# Side-chain preferences at an antibody interface with the toxin YoeB

## The starting design and its footprint

The starting design is an antibody Fv modelled against the toxin YoeB from Bacteroidota. Its heavy chain lies across the target's strands and C-terminal tail, while its light chain rests on neighbouring helices. The structures, and the binding outcomes judged from their interfaces, are all computed rather than measured.

Target sequence: MAKQIVWSARAHTDRKHILEYWANRNRSKTYSRKLNRLFNEAVQLVAIHPKIGKKTSKEHTRIKIVRDYFVIYEETESEIHILTIWNSHQDPENLEWEF

Starting design: VH: EVQLVESGGGLVQPGGSLRLSCAASGFPIRILQMNWVRQAPGKGLEWVGEIKRGRPGITTHYAESVKGRFTISRDDSKNSLYLQMNSLKTEDTAVYYCARLNVIQVPPSPGGKDSDPWGQGTTVTVSS VL: DIVMTQTPLSLSVTPGQPASISCKSSQSLLDFLDIENLNWVLQKPGQSPQRLIYEASKRDSGVPDRFSGSGSGTDFTLKISRVEAEDVGVYYCMQYYSLPTFGQGTKLEIK

Predicted structure:
Amino acid sequence: MAKQIVWSARAHTDRKHILEYWANRNRSKTYSRKLNRLFNEAVQLVAIHPKIGKKTSKEHTRIKIVRDYFVIYEETESEIHILTIWNSHQDPENLEWEF
Amino acid sequence: EVQLVESGGGLVQPGGSLRLSCAASGFPIRILQMNWVRQAPGKGLEWVGEIKRGRPGITTHYAESVKGRFTISRDDSKNSLYLQMNSLKTEDTAVYYCARLNVIQVPPSPGGKDSDPWGQGTTVTVSS
Amino acid sequence: DIVMTQTPLSLSVTPGQPASISCKSSQSLLDFLDIENLNWVLQKPGQSPQRLIYEASKRDSGVPDRFSGSGSGTDFTLKISRVEAEDVGVYYCMQYYSLPTFGQGTKLEIK
Repeated sequence: MAKQIVWSARAHTDRKHILEYWANRNRSKTYSRKLNRLFNEAVQLVAIHPKIGKKTSKEHTRIKIVRDYFVIYEETESEIHILTIWNSHQDPENLEWEF
Repeated sequence: EVQLVESGGGLVQPGGSLRLSCAASGFPIRILQMNWVRQAPGKGLEWVGEIKRGRPGITTHYAESVKGRFTISRDDSKNSLYLQMNSLKTEDTAVYYCARLNVIQVPPSPGGKDSDPWGQGTTVTVSS
Repeated sequence: DIVMTQTPLSLSVTPGQPASISCKSSQSLLDFLDIENLNWVLQKPGQSPQRLIYEASKRDSGVPDRFSGSGSGTDFTLKISRVEAEDVGVYYCMQYYSLPTFGQGTKLEIK
């Protein structure tokens, strides 16, 4: 049984900024639409298999990799919370774990 | 199970103050956008305001009808949302709900639990 | 603020007959993710509101398939193909493209 996916306000903003970056850089939404489908597919897979992501140093928090991005999520009893989307090429010490 | 429970409603005179609470269980409110919505007797739903953790920090926004008089806050350690209402007017008489109203992406079938929880409401009556 | 206008405001339907509710927004609700930021919410008598439709056309789990949402941009429709007694209540459209706003509500009654 799949758990409900809930996007945090931060993660929603991160997704929009990432997709806007590619749309502006490419002057086309083609890649942004593809990348968003990949994010959606990843979160759907996590909804079915919450423990598929790599464990992190934070309890109950895992990472699902999508292209050059980390989709960081938290499993609760009934839901999956998407906490942030992080660019894997950025310095991980700049990641804000305060959600 | 995800729940929201409002409390703190009551009878208050115009110009008075009242503080509403919303206790959340089954999920942490710290990462989500939380909202207050009200419904005057016999009327429709009216969004009151929101609180969310964005980038940077925590931000709030309010409907024009309450801006400057109402303040939304939260206590993450108590997993609770608050609505401080000052300078109350008779038109503030309503049932007040807390709600997530977040963008929830529902997985395909066979689905999980699909809901955007609302509390049961708490009644505020402003009259002399 | 985005204004949401519902029609009709009241609807009386014989059981088994279809119902249709229109919702118009003062600006497009389509975001750059190609998502329509429009929900339909039902408030049954004596109950808290509950979401029926999200992203204009997607049903929440447990919502009967006789409910369908459609539309894009500024024009949206909720249809009930065969109204049942349990469908009585007030239906609201709600946008979340910006600061949330609701339509006036459409009261559905059974004849």

Binder residues carry the prefix H: (heavy) or L: (light), and target residues carry none. Numbering is sequential along each chain and follows no antibody scheme.

In CDR-H1, H:I31 and H:L32 cover a patch that includes V6, H81, L83 and F99. Three arginines, H:R30, H:R55 and H:R100, form salt bridges with E74, D14 and E79, respectively, and the CDR-H3 backbone hydrogen-bonds to Q4. In CDR-L1, L:F32 and L:L33 lie against L19, and L:D34 pairs with R33. Each mutant is made from the running best, initially this design, and compared with it.

## The heavy-chain loops CDR-H2 and CDR-H3

H:P108E replaces a CDR-H3 proline that only grazes the helical residue Q44. In terms of binding, it presumably leaves the design on par with the running best, and it is not kept. The glutamate finds no lasting partner, suggesting that the position contributes little. H:P28 loses its contact with H81 and H:S115 its backbone hydrogen bond to Q4, at no evident cost.

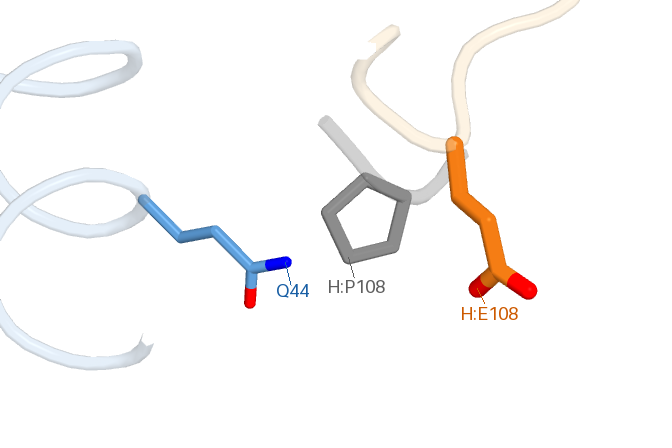
Close-up of H:P108E beside Q44, with the old side chain in gray, the new one in orange and the target in blue. The close-ups each come from a single predicted structure, whose polar contacts are dashed; some don't hold up in repeat predictions, and the text doesn't count them.

H:R55L alters the CDR-H2 arginine that pairs with D14, hydrogen-bonds to T84 and lies against R10 despite their shared charge. This mutant should bind less tightly than the running best and is set aside. Leucine rests against R10 and T13 but can make neither polar interaction. Elsewhere, H:R53 gains contact with E98 and the bond from H:S115 to Q4 disappears. The links to D14 and T84 probably outweigh any repulsion from R10.

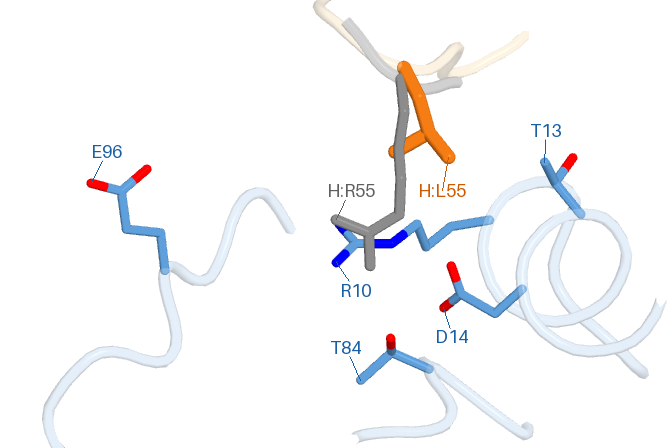
H:R55L with target residues R10, T13, D14, T84 and E96.

H:P107Q puts a flexible amide in place of another proline at the edge of Q44. The model estimates that binding is essentially unchanged, so the proline stays. Glutamine merely brushes I5, Q44 and A47. A new backbone hydrogen bond between H:I31 and A9 may offset the loss of the contacts of H:K52 with A9 and H:S115 with Q4.

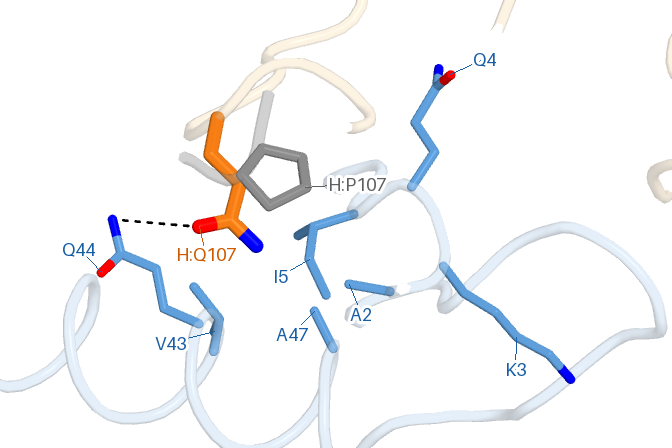
H:P107Q among target residues including I5, Q44 and A47.

H:G111M adds a long nonpolar side chain where glycine skims the target's N-terminal M1 and A2. The mutant is predicted to bind about as well and is not adopted. Methionine settles against M1, but a chain terminus is often mobile, and covering it may bring little reward.

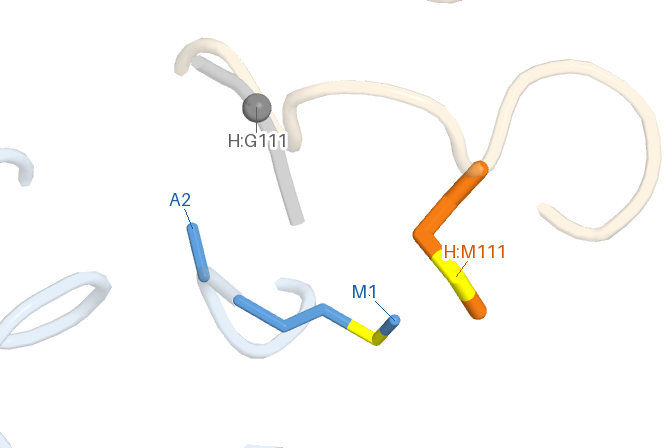
H:G111M near target M1 and A2, with the old binder laid onto the new pose.

H:P107H offers an aromatic ring in place of the proline that lightly meets Q44. In the calculations it appears neutral, and the running best stands. Histidine both lies against W7 and hydrogen-bonds to it. These contacts do not explain the lack of gain, although the similar results for proline, glutamine and histidine suggest a tolerant position.

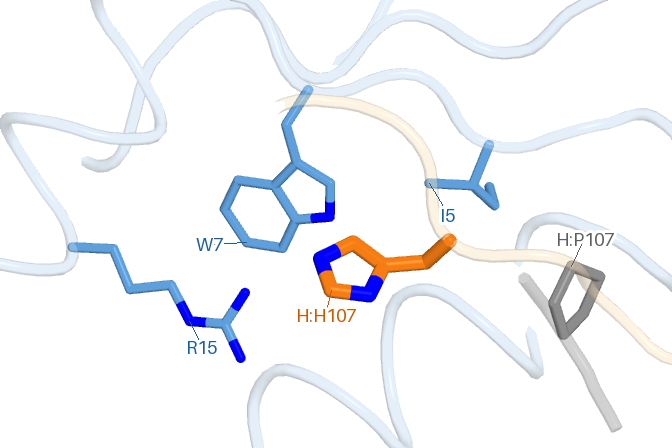
H:P107H with target I5, W7 and R15, the old binder superposed on the new pose.

H:G112R introduces a positive charge at another glycine in marginal contact with M1 and A2. Predicted binding remains comparable, and the glycine is retained. The arginine lies along Q4 without forming a salt bridge, while H:R53 gains contact with R10. Added bulk near the target's N-terminus again seems to matter little.

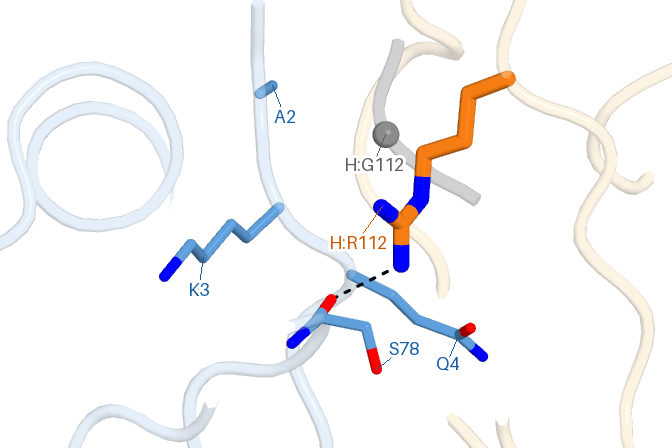
H:G112R with target A2, K3, Q4 and S78, the old binder overlaid on the new pose.

H:G54L gives a branched hydrophobic side chain to the CDR-H2 glycine between H:R53 and H:R55, which scarcely reaches R10. For binding, this presumably makes the design superior to the running best, and the substitution is carried forward. Leucine sits against A9 at the start of a helix, although framework residue H:V2 loses touch with E79. The likely benefit is burial of the alanine's small nonpolar surface, which glycine has no side chain to cover.

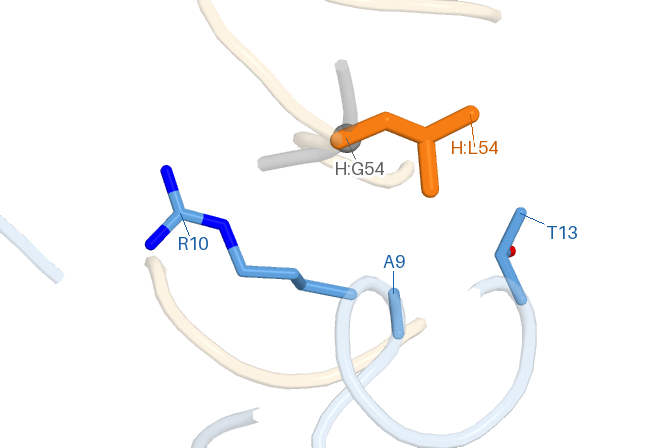
H:G54L beside target A9, R10 and T13.

## The base of CDR-H3

H:S115D, made on the design carrying H:G54L, changes a serine whose backbone hydrogen-bonds to Q4. The mutant should bind about as well as the running best and is not taken further. Aspartate preserves the bond, as is reasonable for an interaction made by the main chain.

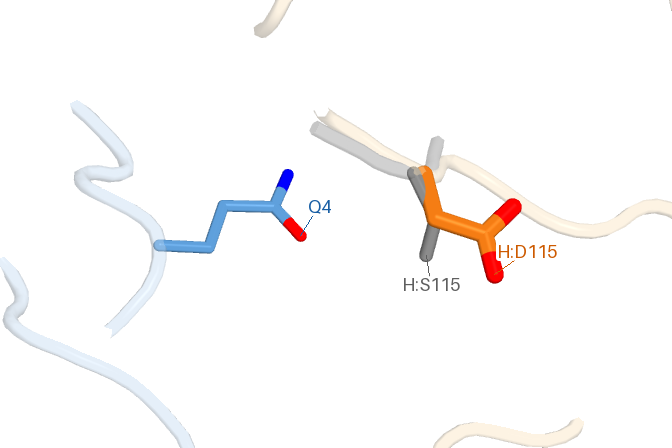
H:S115D next to target Q4.

H:S115P replaces the same serine, with its backbone bond to Q4, by a cyclic residue. The model estimates diminished binding, so serine remains. Proline loses the bond and makes only glancing contact with Q4 and E79. Unlike serine and aspartate, it lacks an amide hydrogen and restricts the backbone. Because the bond also vanishes in the neutral mutants H:P108E and H:P107Q, altered loop geometry probably contributes to the penalty.

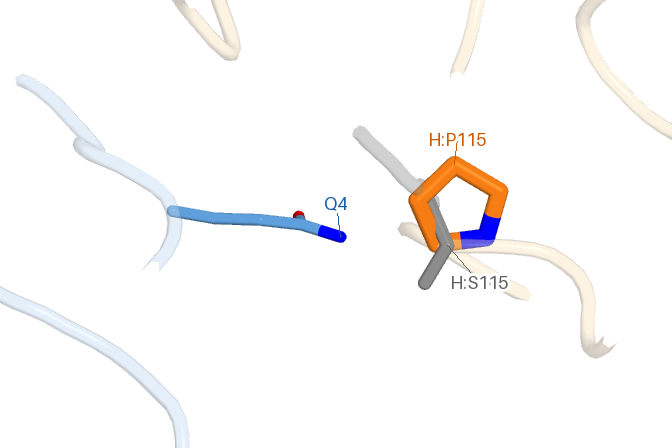
H:S115P next to target Q4.

## CDR-L1 and the helical face

L:D34G removes a carboxylate that, in the running best, forms salt bridges with both K29 and R33. The mutant is predicted to bind worse and is dropped. Glycine has no stable contact with the target, and new contacts of H:F27 with H81 and H:P28 with T76 do not compensate. The two basic residues, one helical turn apart, appear to favor an acidic partner.

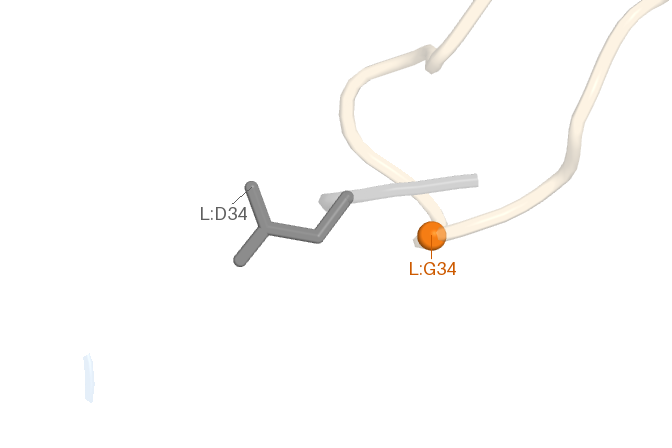
L:D34G with the old binder laid onto the new pose and no target residue near enough to draw.

L:F32Y adds a hydroxyl to a ring that lies against L19, E20 and A23, in a residue whose backbone hydrogen-bonds to K29. In the calculations this appears to compromise binding, and phenylalanine is kept. Tyrosine retains only a faint contact with L19. The site may lack room for the hydroxyl, or a partner to repay the cost of removing it from water.

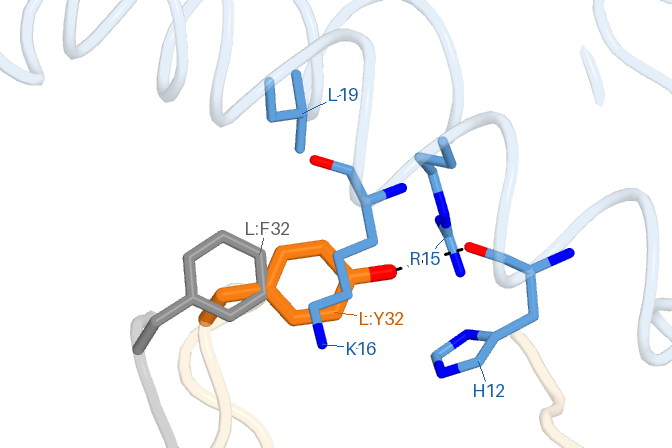
L:F32Y with target H12, R15, K16 and L19, the old binder superposed on the new pose.

L:D34L exchanges the aspartate bridging K29 and R33 for a similarly branched but nonpolar residue. Predicted binding deteriorates sharply, and the mutant is discarded. Leucine holds no steady contact, though H:Q105 gains one with Q4. Both substitutions at this position remove the charge pairing, which is the probable shared cause. Leucine may fare worse than glycine because it also places hydrophobic bulk beside charged groups.

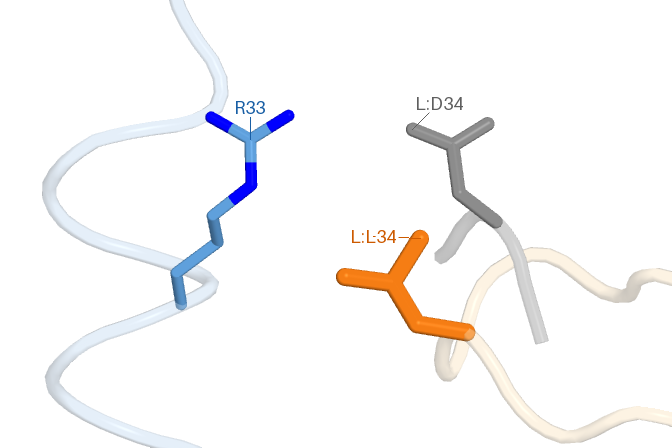
L:D34L near target R33, the old binder overlaid on the new pose.

## CDR-H1, CDR-H3 and the ends of the target chain

H:R30E reverses the charge of an arginine that, in the running best, lies against the terminal F99 and hydrogen-bonds to its backbone. Binding is presumably on par with the running best, which stays as it is. Glutamate hardly reaches F99, but H:R53 now bonds to that backbone and may make up for the loss.

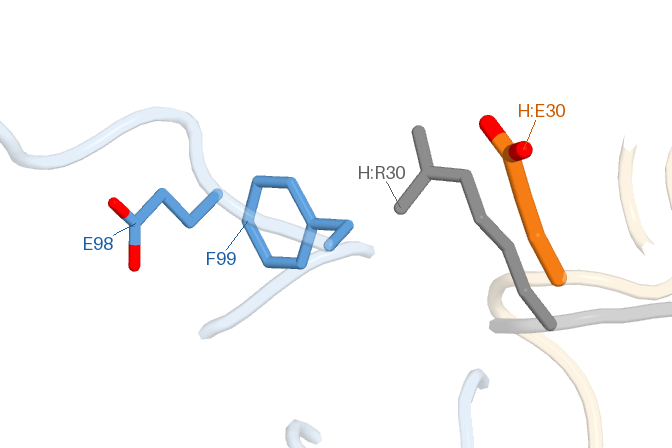
H:R30E beside target E98 and F99.

H:S109A deletes a CDR-H3 hydroxyl that hydrogen-bonds to the backbone of I5. The mutant should bind about as tightly as the running best and is not retained. Alanine only brushes K3. The lost bond may be worth little because water can satisfy the same groups.

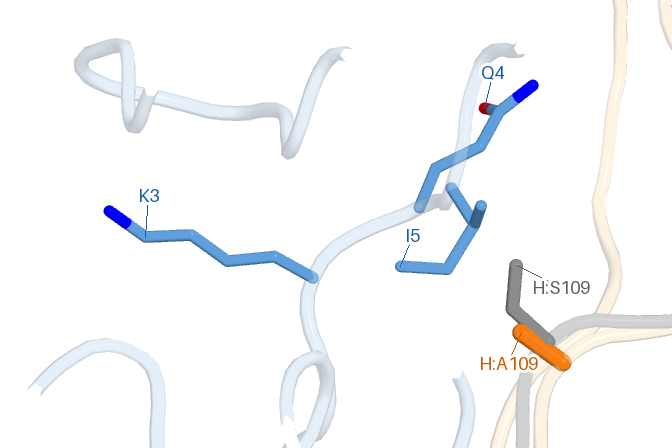
H:S109A with target K3, Q4 and I5.

H:D116Y places a large aromatic residue at the base of CDR-H3, where aspartate has a marginal contact with Q4. The model estimates weaker binding, and aspartate stays. Tyrosine has an equally marginal contact with I5, so the contacts do not explain the result. An effect on loop shape is possible.

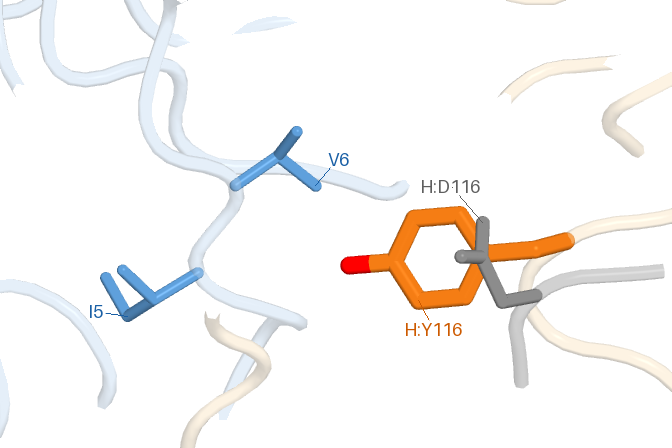
H:D116Y with target I5 and V6.

H:P110G removes a rigid CDR-H3 ring that rests on Q44, A47 and I48. The mutant is predicted to bind better, and the substitution joins H:G54L in the running best. Glycine itself makes no persistent contact, but H:V103 now lies against W7 and forms a main-chain hydrogen bond with it. A more flexible loop plausibly aligns with the target's strand, which may be worth more than the contacts surrendered.

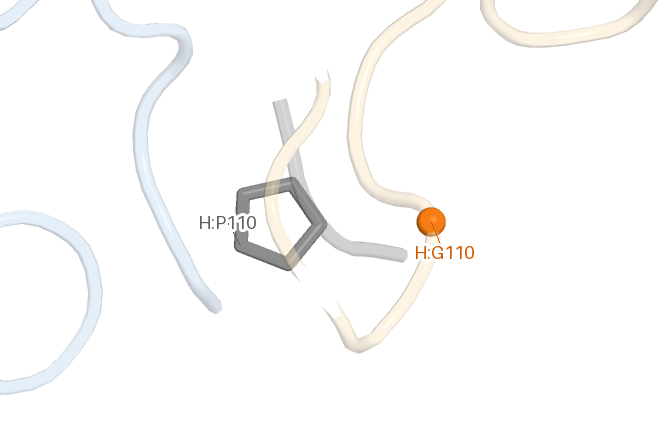
H:P110G with the old binder laid onto the new pose and no target residue close enough to show.

H:P28R introduces a long basic side chain where a CDR-H1 proline only skims E74 and H81. In the calculations it appears to boost binding, and it is carried forward. The arginine forms a salt bridge with E74 and a hydrogen bond to the backbone of F99, while H:R30 gains a salt bridge with E98 and a hydrogen bond to its backbone. Arginine's reach and charge probably suit this acidic region, where strand and tail can be engaged together.

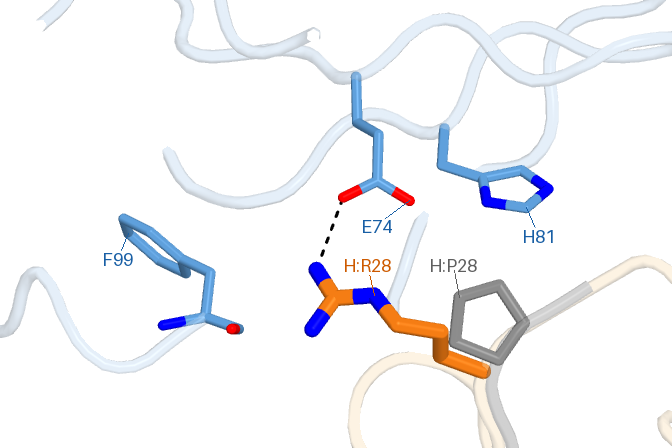
H:P28R with target E74, H81 and F99.

## The interface as a whole

The best design overall is H:P28R + H:G54L + H:P110G. It is predicted to bind far better than the starting design, and its interface is modelled with confidence.

Final design: VH: EVQLVESGGGLVQPGGSLRLSCAASGFRIRILQMNWVRQAPGKGLEWVGEIKRLRPGITTHYAESVKGRFTISRDDSKNSLYLQMNSLKTEDTAVYYCARLNVIQVPPSGGGKDSDPWGQGTTVTVSS VL: DIVMTQTPLSLSVTPGQPASISCKSSQSLLDFLDIENLNWVLQKPGQSPQRLIYEASKRDSGVPDRFSGSGSGTDFTLKISRVEAEDVGVYYCMQYYSLPTFGQGTKLEIK

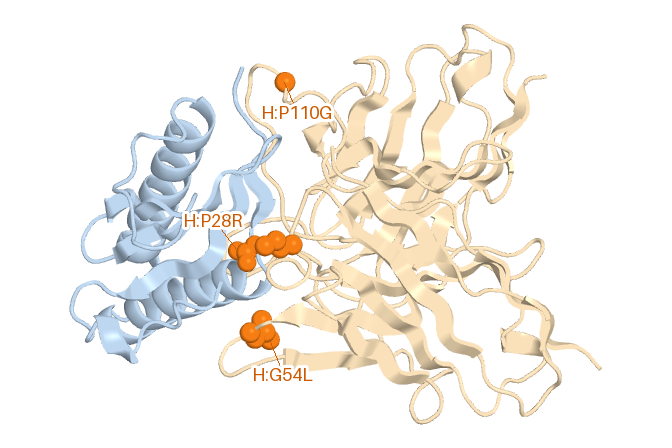
The whole final complex, with the target in pale blue, the binder in pale orange and the side chains that differ from the start as orange spheres.

The predictions favor a binder that matches YoeB's charges patch by patch. Arginine suits H:28, opposite E74, and H:55, opposite D14 and T84, whereas L:34 calls for an acidic residue facing the helix that bears K29 and R33. Nonpolar side chains are favored at H:54, where leucine covers A9, and at L:32, where phenylalanine meets L19 and A23. H:I31 and H:L32 supply further packing and H:R100 pairs with E79, although no substitution tests these three.

In CDR-H3, the predictions favor glycine at H:110, with H:N102 to H:Q105 running along the target strand from I5 to W7 and hydrogen-bonding to its backbone. The larger side chains tried at H:107, H:108, H:111 and H:112 bring no expected gain. The changes to avoid are loss of the charge at H:55 or L:34, a hydroxyl on the ring at L:32, and, at the base of CDR-H3, proline at H:115 or tyrosine at H:116.